# Minibinder contacts on a Halobacteriales molybdopterin biosynthesis enzyme

The surface covered by this 80-residue minibinder was mostly helical and rich in acidic side chains, with an arginine and some small nonpolar residues among them. It belongs to a molybdopterin biosynthesis enzyme from Halobacteriales, and the target sequence may represent a single domain. All structures and effects here were computed, and none was measured.

Target sequence: MSDHREHGESGHGEHGHHDHSHDDHDHHHHGTDETLDVAVLTISSSRSSDEDESGPVASRAIEDAGHRVAVTDVVADDEAAIRERVETLAGERADGETVDVIVTTGGTGLTPDDVTVEAIRPLLDPEIPGVGEYFRRLSHEQVGTAAMLTRATAGIVGETAVYAFPGSPDAIALGVESVLLPEVGHVVGLARR

Starting binder: SRAERIAKKIMKRRAVLEYYLEKYGDESYEKFKKAIKDYKEGKLSPEELVEEIEKIAEKLKKSDDKYAKKFLKAFEEILQ

At the start, binder helix 1 made most of the contacts. Its Y19 lay against target E53, P56 and V57, while V16 met P169 and K12 met E141 and Q142. Salt bridges joined binder R13 to target D170, R14 to E177 and E22 to R60. Binder Y20, and K70 from helix 4, engaged target E53, while Y29 in helix 2 hydrogen-bonded to target R60.

## Around target P56, V57 and R60

Predicted binding strength for the E22→W mutant was far lower than for the starting design, which remained the running best. Binder E22 had paired with target R60, and with tryptophan there the complex could not be placed reliably. Trading a complementary charge for a bulky ring was the likely cause.

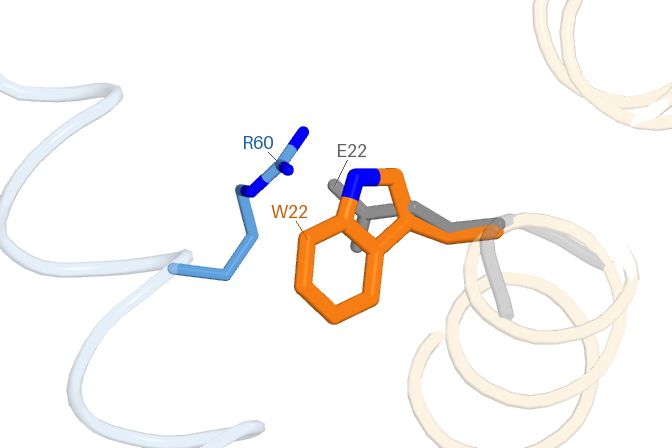
E22→W laid onto the earlier design's pose near target R60, with the old side chain gray, the new one orange and the target blue. Throughout, dashed lines are the polar contacts of just the one model drawn; only those that persist from model to model count as bonds in the text.

For Y19→V + E77→K, computed affinity rose, and this mutant became the running best. Binder V19 kept the tyrosine's packing on target P56 and V57 but no longer reached E53. In helix 4, K77 formed a salt bridge with target D170, where the glutamate had made no lasting contact.

The pose also shifted. Binder R14 moved from target E177 to D64, A15 settled against R60, V16 gained V57, and K12 left E141 and Q142. A compact side chain on the nonpolar patch and a positive charge near an aspartate both made chemical sense, but their contributions could not be separated.

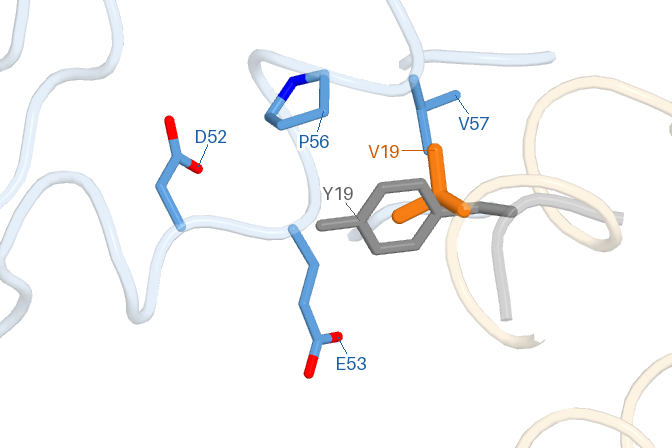
Y19→V with target D52, E53, P56 and V57.

## Polar contacts along binder helix 1

When R14→K + Y67→H was introduced into the running best, modelled binding declined. Binder K14 preserved the salt bridge to target D64, and H67 in helix 4 hydrogen-bonded to E53 where the tyrosine had packed. Binder K77 lost its bridge to target D170. Keeping the charge at position 14 was not enough, although either mutation could have been responsible.

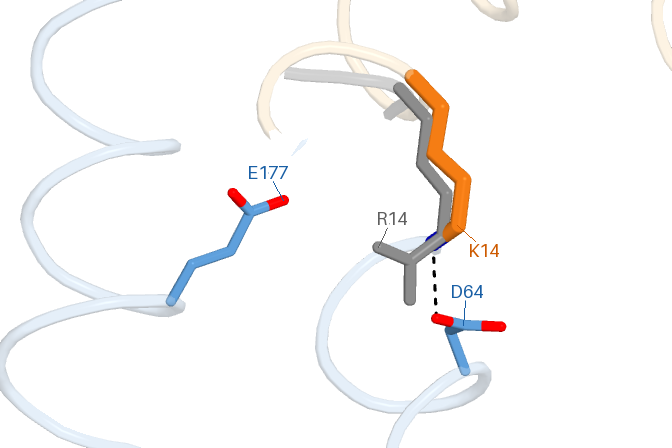
R14→K with target D64 and E177.

The R13→E + E18→R mutant seemed, in prediction, to bind far more weakly than the running best. Binder R13 had paired with target D170, and binder E18 with target R60. No dependable arrangement emerged after the swap, plausibly because each reversal put like charges together.

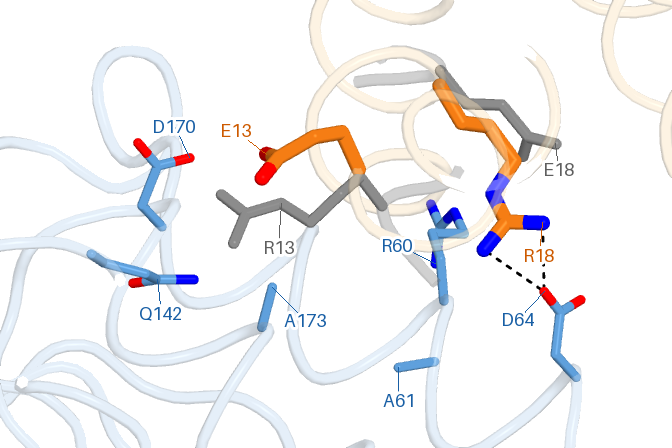
R13→E + E18→R with target R60, A61, D64, Q142, D170 and A173.

With R14→S + E18→T, expected affinity fell. Binder S14 made no consistent contact in place of the bridge to target D64, while T18 packed against R60 but could not pair with its charge. The binder's A15 contact with R60 and K77 bridge to D170 also disappeared. Short neutral side chains appeared to be poor substitutes for this charged pair.

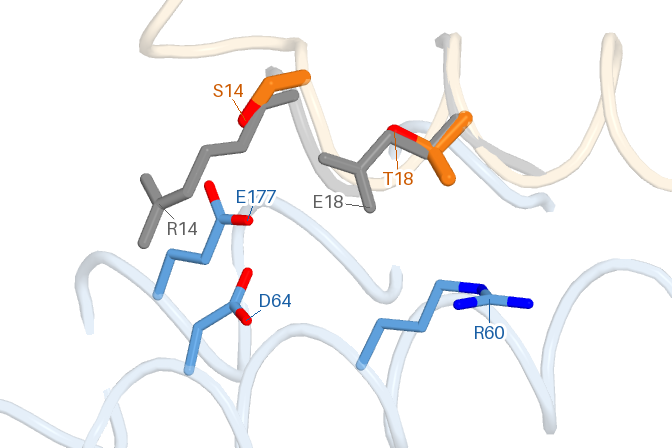
R14→S + E18→T with target R60, D64 and E177.

Introducing R14→F + K23→Q sharply reduced predicted binding. Binder R14 had bridged to target D64, and K23 had hydrogen-bonded to the D50 backbone while resting on E53. The mutant's position on the target was uncertain. Removing positive charges from a binder facing so acidic a surface may explain the decline.

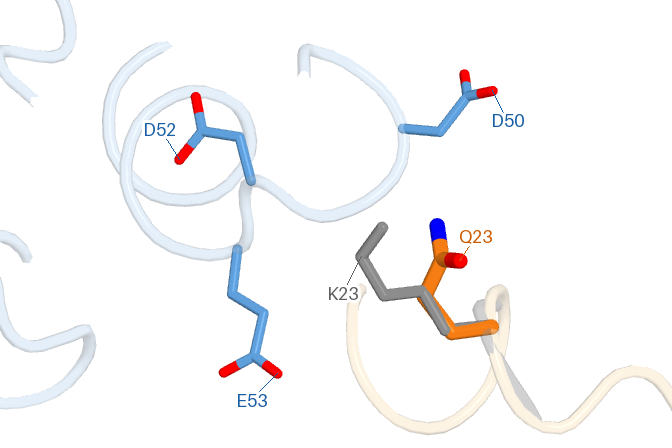
K23→Q laid onto the earlier design's pose, with target D50, D52 and E53.

Computed binding strength for E18→N was far below that of the running best. The binder's salt bridge to target R60 gave way to a glancing contact, and A15 lost its packing there too. A new bridge from binder K40 to target D64 did not compensate. As a lone mutation, this was good evidence that position 18 benefited from glutamate's charge and reach. The milder decline with R14→S + E18→T may have reflected threonine's retained packing on R60.

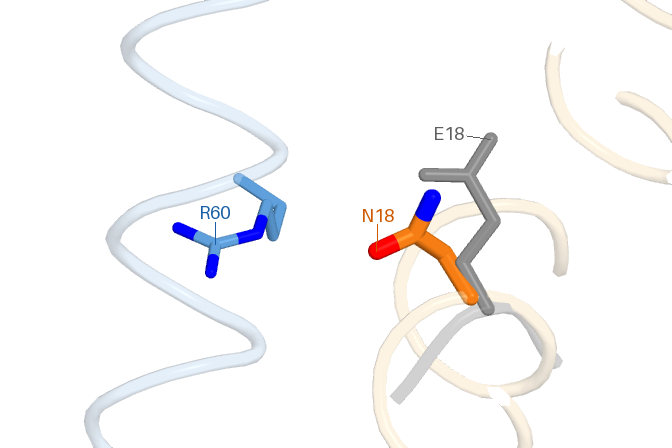
E18→N with target R60.

## The binder face over target V57 and P169

For V19→P + K77→E, modelled affinity dropped steeply. Binder V19 had covered target P56 and V57, and K77 had paired with D170, but the mutant had no trustworthy binding geometry. Proline could have distorted helix 1, and the restored glutamate could have repelled D170.

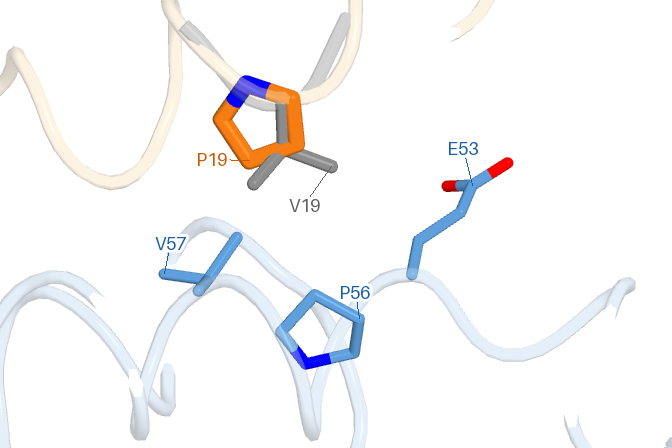
V19→P laid onto the earlier design's pose, with target E53, P56 and V57.

When K12→H + V16→H entered the running best, predicted binding deteriorated greatly. Binder K12 had only grazed target E177 and S178, whereas V16 had packed against V57 and P169. The mutant could not be positioned with confidence. A larger, polar ring at the nonpolar position 16 contact was the more obvious suspect, though it was not tested alone.

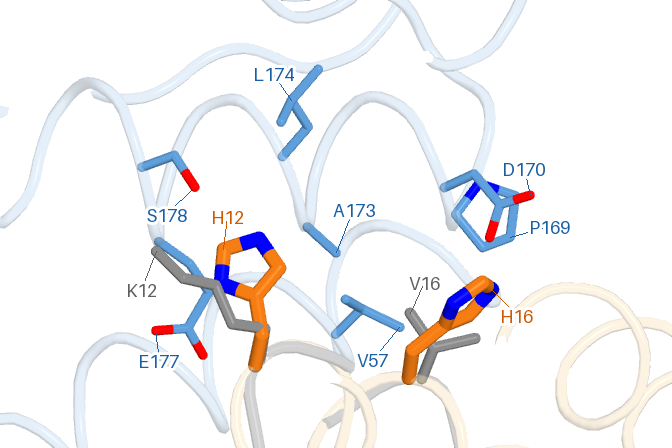
K12→H + V16→H laid onto the earlier design's pose, with target V57, P169, D170, A173, L174, E177 and S178.

Expected binding strength for V19→Y + Y29→W was much lower than for the running best, and no reliable complex emerged. The mutations replaced the binder valine on target P56 and V57 and removed the hydroxyl that had hydrogen-bonded to R60. Tyrosine at position 19 had been accommodated in the starting design, so the tryptophan, or the ring's fit in the shifted pose, may have been the difficulty.

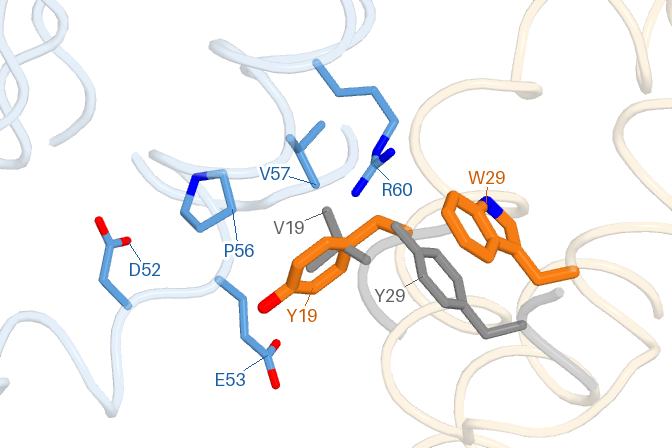
V19→Y + Y29→W with target D52, E53, P56, V57 and R60.

For A15→G, computed affinity fell a long way. Binder A15 had packed against target V57 and R60, which glycine only brushed, and K77 lost its bridge to D170. This single mutation suggested that even a methyl group mattered here, through close packing, helix stability or both.

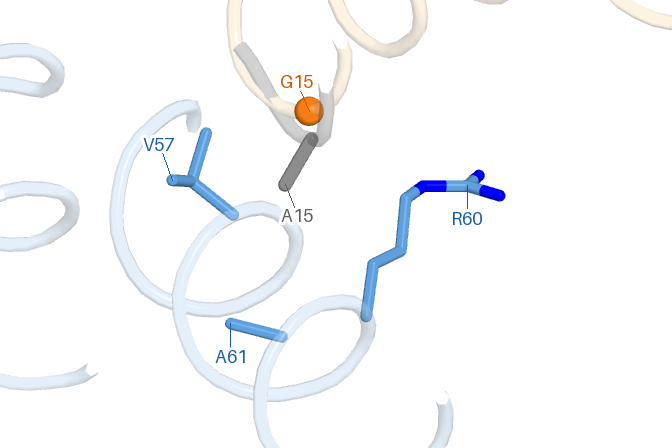
A15→G with target V57, R60 and A61.

Adding R13→A + V16→F greatly weakened modelled binding and left the placement unresolved. Alanine could not reproduce binder R13's packing and salt bridge with target D170. Phenylalanine may have crowded target V57 and P169, where valine had fitted, consistent with the earlier mutant carrying histidine there.

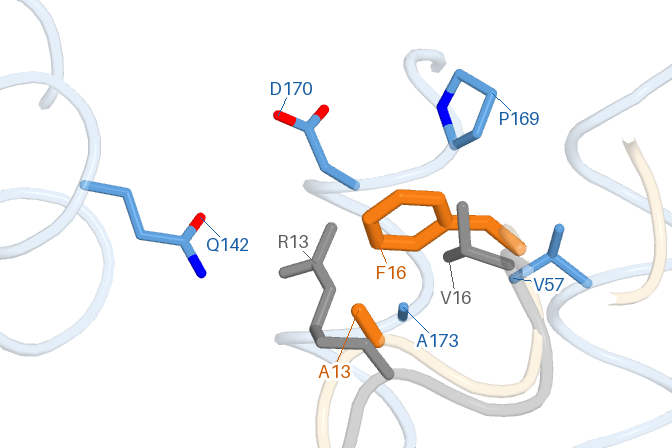
R13→A + V16→F with target V57, Q142, P169, D170 and A173.

Predicted binding strength for V19→F + K37→E was far lower than for the running best, with no credible pose. Binder V19 had sat on target P56 and V57, while K37 in helix 2 had no persistent target contact. Crowding by the ring was plausible, but the added negative charge could also have disfavored this acidic surface.

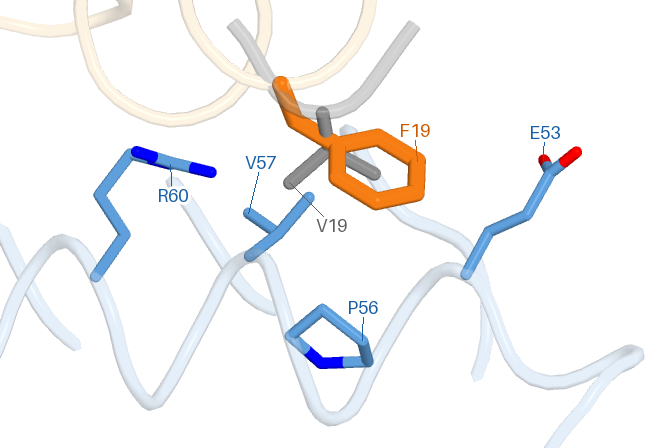
V19→F with target E53, P56, V57 and R60.

## Around target D170 and L174

For R13→Q + Y24→A, expected affinity rose, and the mutant became the running best. Binder Q13 gave up arginine's packing and salt bridge with target D170 and only skimmed Q142 and D170. Position 24 made no sustained contact before or after. Binder R14 regained a bridge to target E177, while A15 lost its packing on R60. These contacts did not clearly explain the gain, but they showed that the position 13 salt bridge was dispensable in this setting.

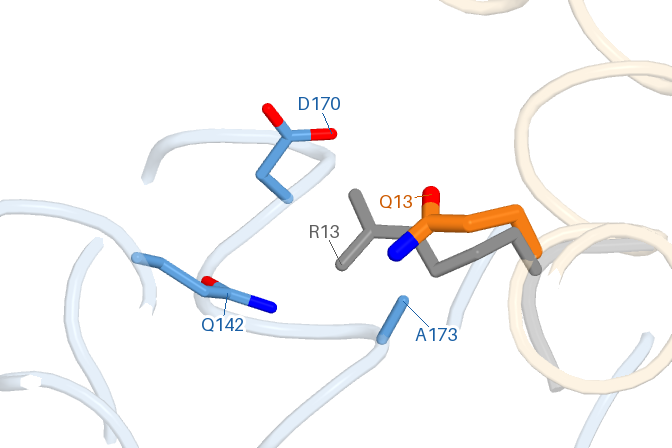
R13→Q with target Q142, D170 and A173.

When K12→T was introduced, predicted binding improved greatly, and the mutation was carried into the running best. Binder K12 had by then no stable target contact, whereas T12 packed against target L174. Binder Q13 now lay against D170 and hydrogen-bonded to its backbone, and A15 returned to R60, although K23 lost a hydrogen bond to the D52 backbone. Threonine's short, branched side chain probably suited the leucine and let helix 1 seat more closely.

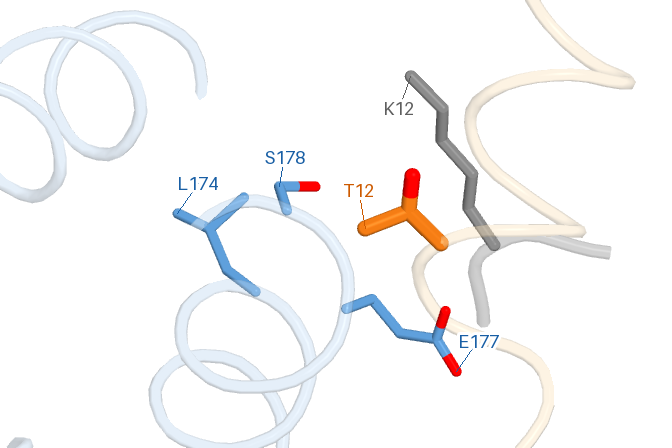
K12→T with target L174, E177 and S178.

The Q13→N + E18→G mutant was computed to bind far more weakly than the running best. Neither new residue held a target contact, so the binder lost Q13's hold on D170 and E18's on R60. Binder T12 also left target L174, A15 left R60, and Y20 lost its hydrogen bond to E53. Asparagine may have been too short, but the earlier E18→N result suggested that losing the glutamate could account for much of the decline.

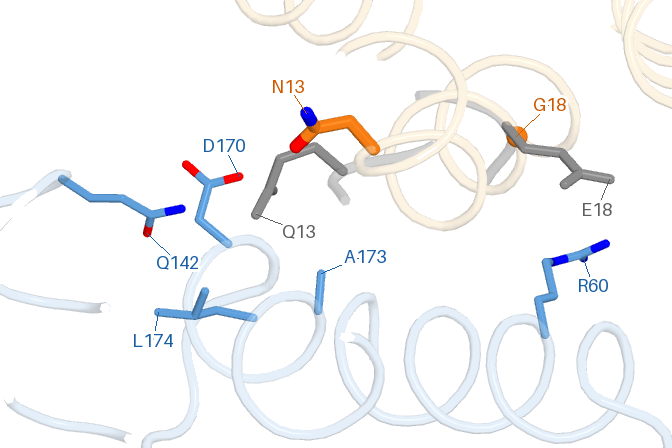
Q13→N + E18→G with target R60, Q142, D170, A173 and L174.

## What the target asks of a binder

The best design overall carried K12→T + R13→Q + Y19→V + Y24→A + E77→K. It was predicted to bind far better than the start, with a confidently modelled interface.

Final binder: SRAERIAKKIMTQRAVLEVYLEKAGDESYEKFKKAIKDYKEGKLSPEELVEEIEKIAEKLKKSDDKYAKKFLKAFEKILQ

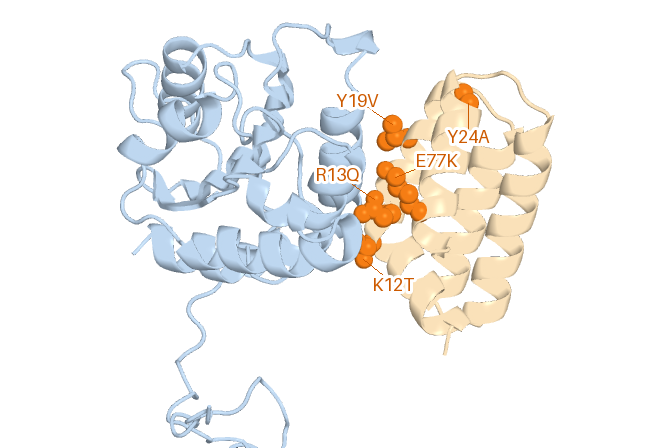
The final complex, with the target pale blue, the binder pale orange and side chains that differ from the start as orange spheres.

The predictions favored compact side chains along binder helix 1: T12 on target L174, A15 on V57 and R60, V16 on V57 and P169, and V19 on P56 and V57. Longer polar residues surrounded them, with binder E18 pairing with target R60, R14 with D64 and E177, and Q13 reaching the D170 backbone. Binder K40 also paired with D64, while Y20, Y67 and K70 gathered around target E53. Binder K77 was retained, although its D170 bridge was not among the final contacts.

Single mutations gave the firmest support for threonine at binder position 12, alanine at 15 and glutamate at 18, and argued against tryptophan at 22. Paired mutations suggested, less directly, keeping arginine at 14 and glutamine at 13. On that same weaker evidence, the predictions disfavored rings at 16 or 19, proline within helix 1, and charge reversals facing target R60 or D170.